Engineer: A tyrosine is the only aromatic residue at this site on the target, a glutaredoxin family protein from Virgibacillus.

The target sequence is MNYSITICSSDSCRFCIKLKKWLDESGISYINKDVNDKDVLEEFNNYNVNAIPFTIIFDENSRKEEKITGFNPEKIMNILENLI

The starting binder is NKQNITNIHILKMILKRKAKSKAQKKEVRRFIKDFERKEKAGELTEKIVKRLLRKGLRIKKKLSQ

Backbone model:
């Protein structure tokens, strides 16, 4: 059960706010990376994705990343069910 | 200890999704109620959290059989 959840987001993004609210209400811990930060934006652009929120679920055991674009709690839960 | 508590919160949602029979749902509700009571009371010591996590994982395994 070694994994991390990272959200690339902006405070002005409606779906980012909605996703973070859902995570908070669910008690799910995550790392927020604000795309207004220059280093974060560079990292985010390297994923070749043009939209936020962008969720990365990293499995430390397999060293694989699962990537979710947009507000999609169902996909997040399906990935977490396989990790837990 | 924070990661383990997060894992129990995720397990809560997983168990709710997987329980189908009345008996399975009752077992899941009892597990959730116990965890939430302890969380609200500030009683989530490292030992208690590890015990709850193991119990939740056992329930998940049973629901998957």
């Amino acid at each position: 059960m070694n994994y991390s959840i990272t959200i690339c987001s902006s405070d002005s993004c409606r779906f980012c706010i909605k996703l973070k609210k859902w995570l908070d209400e669910s008690g799910i811990s995550y790392i927020n990376k604000d795309v207004n930060d220059k280093d974060v934006l560079e990292e985010f652009n390297n994923y070749n994705v043009n939209a936020i929120p962008f969720t990365i679920i990293f499995d430390e055991n397999s060293r694989k990343e699962e990537k979710i674009t947009g507000f999609n709690p169902e996909k997040i839960m399906n990935i977490l069910e396989n990790l837990i | 200890n924070k990661q383990n508590i997060t894992n129990i919160h995720i397990l809560k949602m997983i168990l709710k999704r997987k329980a189908k029979s009345k008996a399975q749902k009752k077992e899941v509700r009892r597990f959730i109620k116990d965890f939430e009571r302890k969380e609200k009371a500030g009683e989530l010591t490292e030992k208690i959290v590890k015990r709850l996590l193991r119990k939740g994982l056992r329930i998940k395994k049973k629901l998957s059989q």

Analyst: That is target Tyr3, on a strand near the loop residues Ser26's helix leads into, Gly27 to Ser29. The site also spans Glu74 to Ile84, and the binder meets it with its first and third helices. All structures and outcomes here are computed, not measured.

Engineer: The first step makes Ile10Val and Leu15Val in the binder's first helix. Ile10 rests on target Ile28 and Leu80, while Leu15 has no lasting contact. True or false: predicted binding changes very little.

Analyst: False; it improves, and both swaps carry forward. Val10 keeps those partners and adds Ile84, and binder Thr6 and His9 gain hydrogen bonds to the target backbone. A smaller side chain may seat better, though Val15, still without contacts, could contribute.

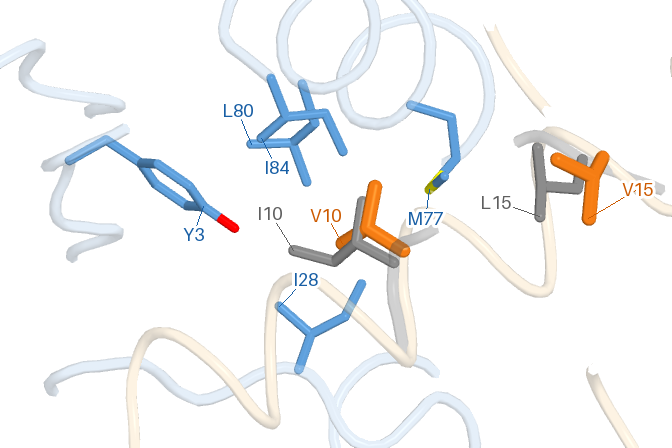
Ile10Val and Leu15Val with target Ile28, Leu80 and Ile84; old side chains are gray, new ones orange and target residues blue. These views use one predicted model apiece and draw its polar contacts as dashes; the text goes by what most predictions agree on, which may be fewer bonds.

Engineer: Are Lys2Phe, Leu11Ile and Met13Tyr harmful or helpful? Lys2 has no stable partner, Leu11 touches target Ile84, and Met13 lies against Ser26, Ile28 and Met77.

Analyst: Harmful, by prediction. Phe2 finds no partner, Ile11 keeps Ile84, and Tyr13 retains only Met77. A rigid ring may fit poorly at 13, but the swaps are inseparable here.

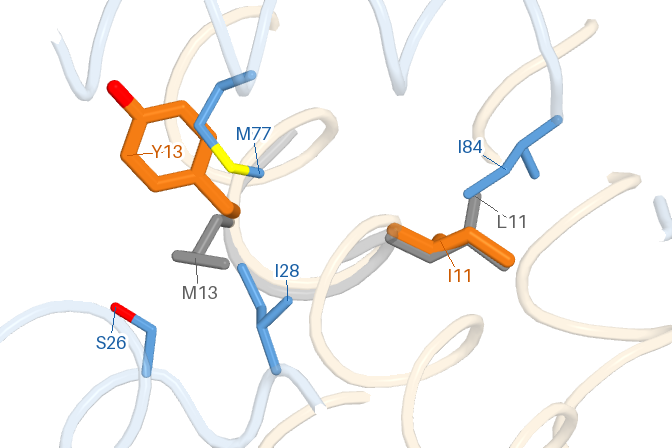
Met13Tyr and Leu11Ile with target Ser26, Ile28, Met77 and Ile84.

Engineer: Binder Arg17 only grazes target Glu74 in the current lead. True or false: with Arg17Tyr, the binder is expected to bind less well.

Analyst: True, far less well. Tyr17 holds no contact, and binder Met13 loses Ile28. Arginine's faint contact hardly explains this, though its positive charge probably suits the nearby glutamates.

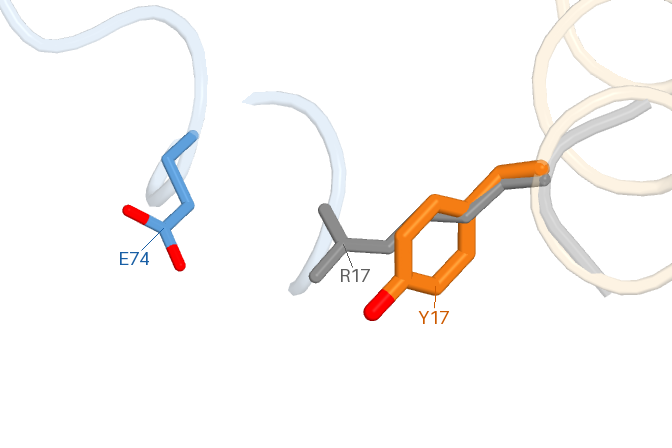
Arg17Tyr with target Glu74.

Engineer: Do Val10Leu and Met13Phe improve predicted affinity? Val10 touches target Ile28, Leu80 and Ile84; Met13 touches Ser26, Ile28 and Met77.

Analyst: No, it drops sharply. Leu10 adds Met77, but Phe13 keeps only Ser26, and binder Thr6, His9 and Lys60 lose hydrogen bonds to the target backbone. The combined bulk may push the helix out of place.

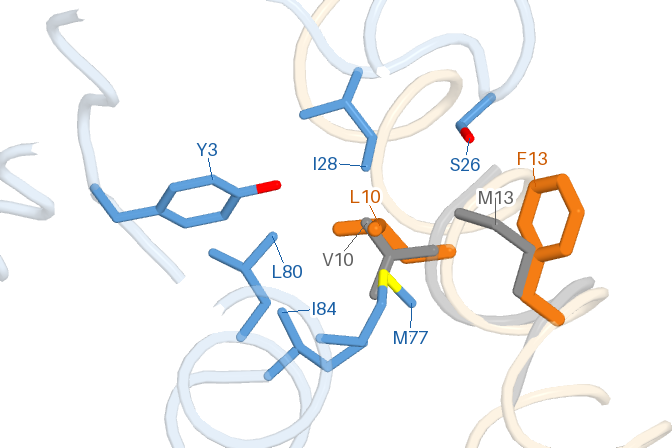
Val10Leu and Met13Phe with target Ser26, Ile28, Met77, Leu80 and Ile84.

Engineer: Next come Gln3Met, His9Asn and Ile14Lys. Gln3 hydrogen-bonds to target Tyr3, His9 bonds to Ser26's backbone, and Ile14 leans on Glu81. True or false: predicted binding changes very little.

Analyst: True, so the current lead stays. Met3 rests on Tyr3, Asn9 bonds to Gly27's backbone, and Lys14 to Glu81's, while binder Lys18 loses its salt bridge to Glu81. Gains and losses may cancel.

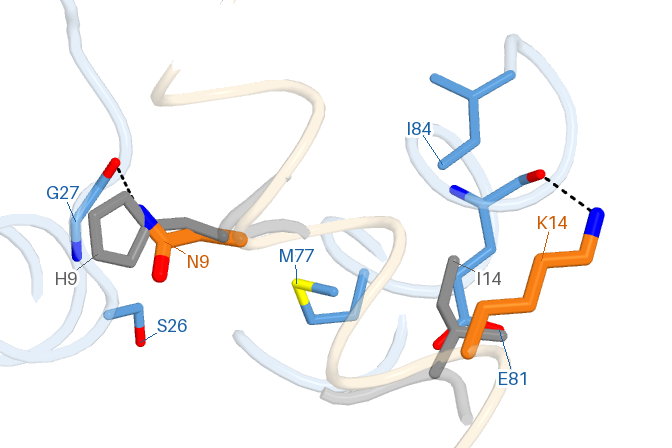
His9Asn and Ile14Lys with target Ser26, Gly27 and Glu81.

Engineer: Met13Ser changes the residue against target Ser26, Ile28 and Met77, and Leu53Ile changes one in the third helix that touches Met1. Harmful or helpful?

Analyst: Very harmful, in the model. Ser13 reaches only Met77, Ile53 scarcely meets Met1, and binder Leu57 loses Met1 too. Serine is probably too small and polar for this oily patch, though either swap could be responsible.

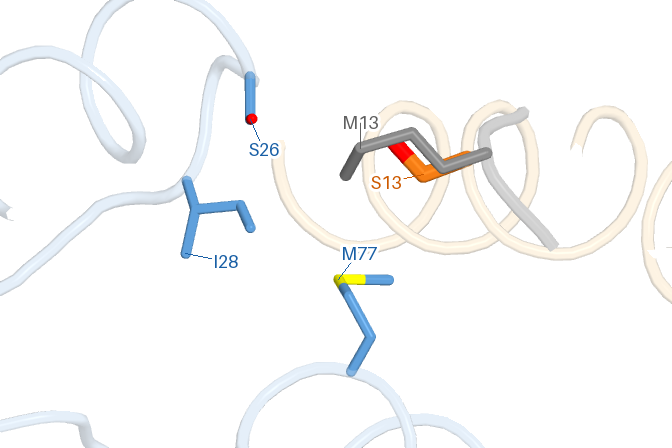
Met13Ser with target Ser26, Ile28 and Met77.

Engineer: Now Thr6Gln, Asn7Tyr and Leu11Phe. Thr6 touches target Ile28 and bonds to Ser29, Asn7 bonds to Tyr3, and Leu11 meets Ile84. True or false: predicted binding falls below the current lead's.

Analyst: True, far below. Gln6 keeps Ser29 but loses Ile28, Tyr7 loses Tyr3 and touches Met1, and Phe11 stays on Ile84. Three larger side chains may disrupt the close polar pairing here.

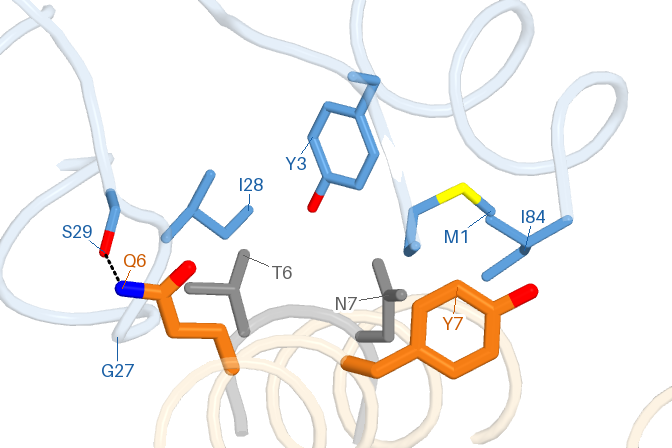
Asn7Tyr and Thr6Gln with target Met1, Tyr3, Ile28 and Ser29.

Engineer: Binder Lys18 forms a salt bridge with target Glu81. Does Lys18Asn raise the computed affinity?

Analyst: Yes, and it joins the current lead. Asn18 hydrogen-bonds to Glu81, while binder Gln3, Thr6 and His9 each lose a hydrogen bond. The contacts don't explain the gain; perhaps a short amide is cheaper to hold still than a flexible lysine.

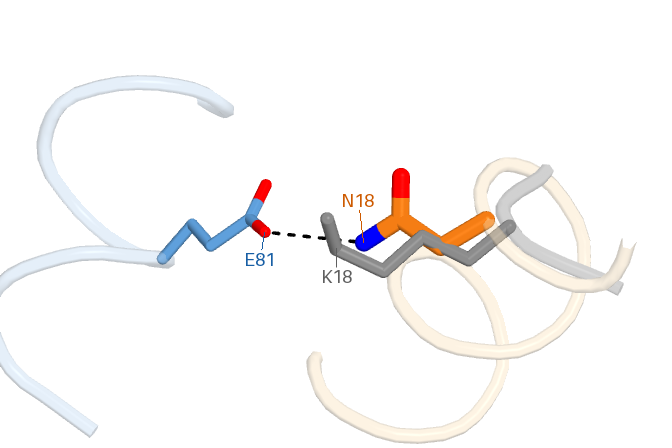
Lys18Asn with target Glu81.

Engineer: Binder Arg17 now has a salt bridge to target Glu74 and a hydrogen bond to Asn78. True or false: Arg17Gly barely alters predicted binding.

Analyst: False; it deteriorates greatly, and no reliable bound arrangement emerges. Glycine offers neither charge nor reach, and may also loosen the helix.

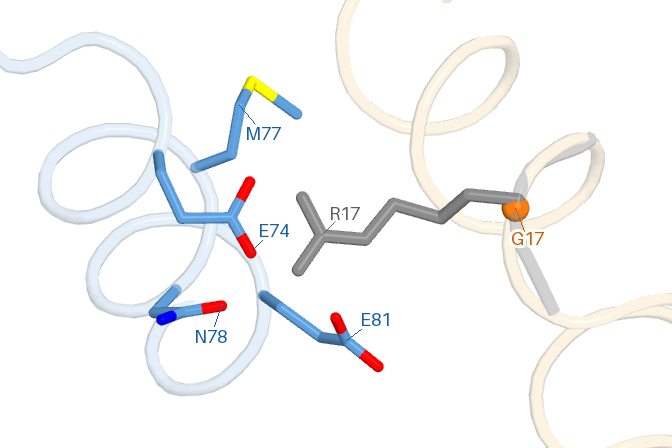
Arg17Gly laid onto the earlier design's pose, with target Glu74, Asn78 and Glu81.

Engineer: Are Gln3Phe and Lys60Glu harmful or helpful? Gln3 brushes the target's first three residues, and Lys60, in the third helix, bonds to the backbone of Glu81 and Ile84.

Analyst: Strongly harmful, the predictions say, with the binder's placement left uncertain. Glutamate cannot donate those hydrogen bonds and may repel Glu81, although Phe3 could share the blame.

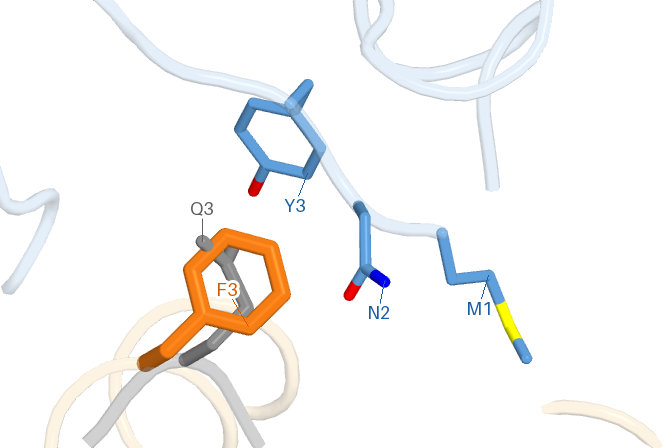
Gln3Phe laid onto the earlier design's pose, with target Met1, Asn2 and Tyr3.

Engineer: Consider Met13Gln, Arg17Lys and Asn18Ser. Met13 touches target Ser26, Ile28 and Met77, Arg17 holds Glu74 and Asn78, and Asn18 bonds to Glu81. True or false: the binder is expected to bind less well.

Analyst: True. Gln13 bonds to Ser26 and keeps Met77, but Lys17 and Ser18 have no lasting partners. Charge alone may not replace arginine's longer reach and forked tip, though this step doesn't isolate that.

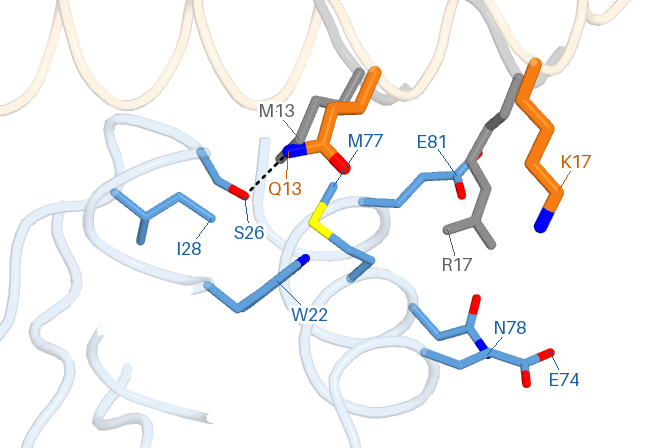
Met13Gln and Arg17Lys with target Ser26, Glu74, Met77 and Asn78.

Engineer: Do Asn7Asp, Leu11Ile and Asn18Glu improve modelled affinity? Asn7 bonds to target Tyr3, Leu11 touches Ile84, and Asn18 bonds to Glu81.

Analyst: No, it falls steeply. Asp7 keeps Tyr3 and adds Met1, and Ile11 keeps Ile84, but Glu18 has no partner and binder Arg17 loses Asn78. Added negative charge near an acidic surface is a plausible cause.

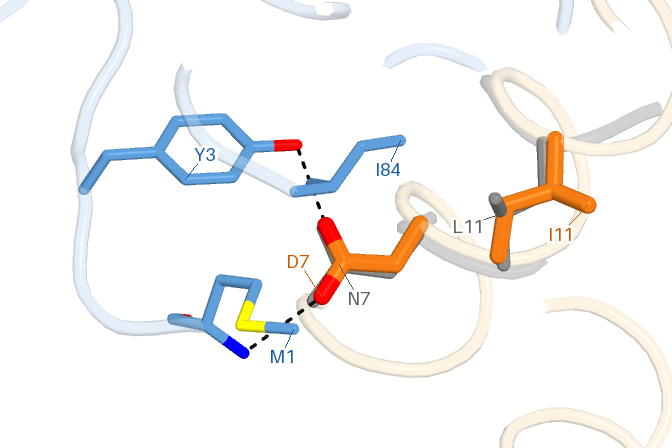
Asn7Asp and Leu11Ile with target Met1, Tyr3 and Ile84.

Engineer: Next are Met13Ile, Ile14Leu and Lys50Arg. Met13 touches target Ser26, Ile28 and Met77, Ile14 leans on Glu81, and Lys50, in the third helix, has no stable partner. True or false: predicted binding changes very little.

Analyst: False; it improves, and all three carry forward. Ile13 touches only Met77, Leu14 meets both Met77 and Glu81, and Arg50 stays unpaired. Two aliphatic side chains may cover Met77 well, though no swap earns sole credit. Losing Ser26 and Ile28 at position 13 therefore needn't be costly in itself.

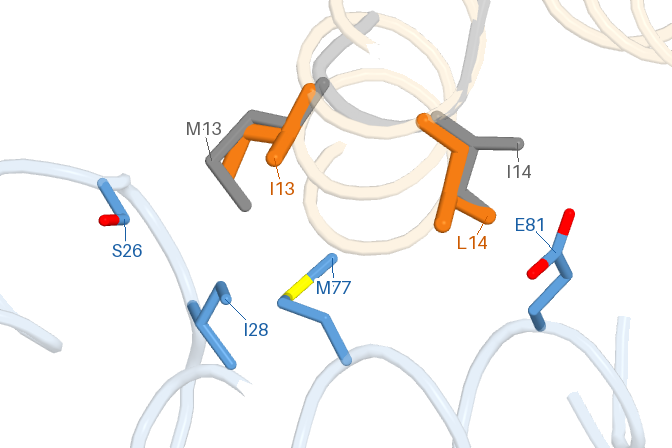
Met13Ile and Ile14Leu with target Ser26, Ile28, Met77 and Glu81.

Engineer: Thr6Glu, Arg17Lys and Lys60Glu: harmful or helpful? Thr6 meets target Ile28 and Ser29, Arg17 now pairs with Asn78 and Glu81, and Lys60 bonds to Glu81's backbone.

Analyst: Very harmful, by prediction, and the complex has no dependable structure. Three polar anchors change together, and the new glutamates may be unwelcome on this acidic target.

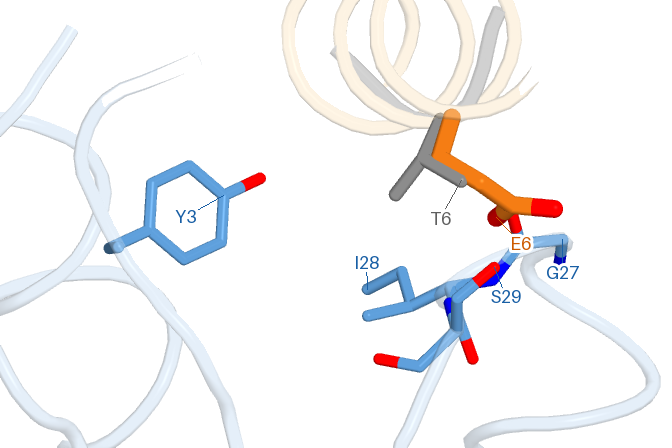
Thr6Glu laid onto the earlier design's pose, with target Ile28 and Ser29.

Engineer: Binder Arg17 bonds to target Asn78 and forms a salt bridge with Glu81. True or false: Arg17Phe weakens predicted binding.

Analyst: True, greatly. Phe17 finds no stable contact, and binder Asn18 and Lys60 both lose their bonds to Glu81. Arginine seems to support this whole polar network.

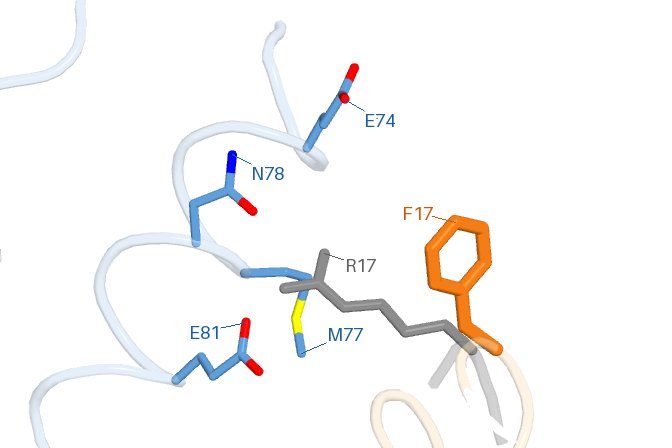
Arg17Phe with target Glu74, Asn78 and Glu81.

Engineer: Do Asn7Tyr, Ile13Phe and Arg17Gln raise the expected affinity? Asn7 bonds to target Tyr3, Ile13 rests on Met77, and Arg17 holds Asn78 and Glu81.

Analyst: No, it drops heavily, with no trustworthy placement to inspect. Lost charge and two bulky rings could each contribute.

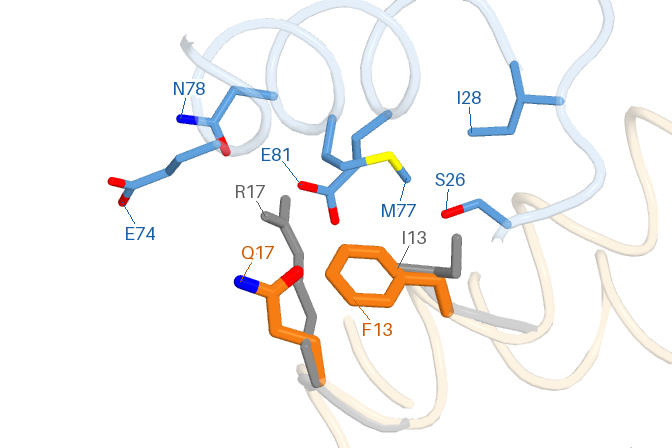
Ile13Phe and Arg17Gln laid onto the earlier design's pose, with target Met77, Asn78 and Glu81.

Engineer: Which design comes out best?

Analyst: The one carrying Ile10Val, Met13Ile, Ile14Leu, Leu15Val, Lys18Asn and Lys50Arg. It is predicted to bind far better than the start, with a confidently modelled interface.

Its sequence is NKQNITNIHVLKILVKRNAKSKAQKKEVRRFIKDFERKEKAGELTEKIVRRLLRKGLRIKKKLSQ

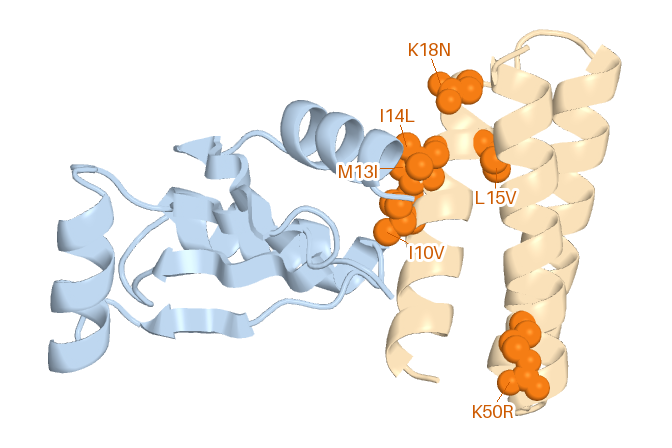
The final complex, target pale blue and binder pale orange, with side chains that differ from the start as orange spheres.

Engineer: What does this target want from a binder?

Analyst: The predictions favor aliphatic side chains at binder positions 10, 11, 13 and 14, covering target Ile28, Met77, Leu80 and Ile84. Beside them, Arg17 pairs with Asn78 and Glu81, supported by a short amide at 18 and Lys60. At the other end, compact polar Thr6 and Asn7 bond to Ser29 and Tyr3.

The clearest thing to avoid is replacing Arg17. The predictions also disfavor rings at 7 or 13, small or polar residues at 13, and acids near Glu81, though that evidence comes from combined swaps.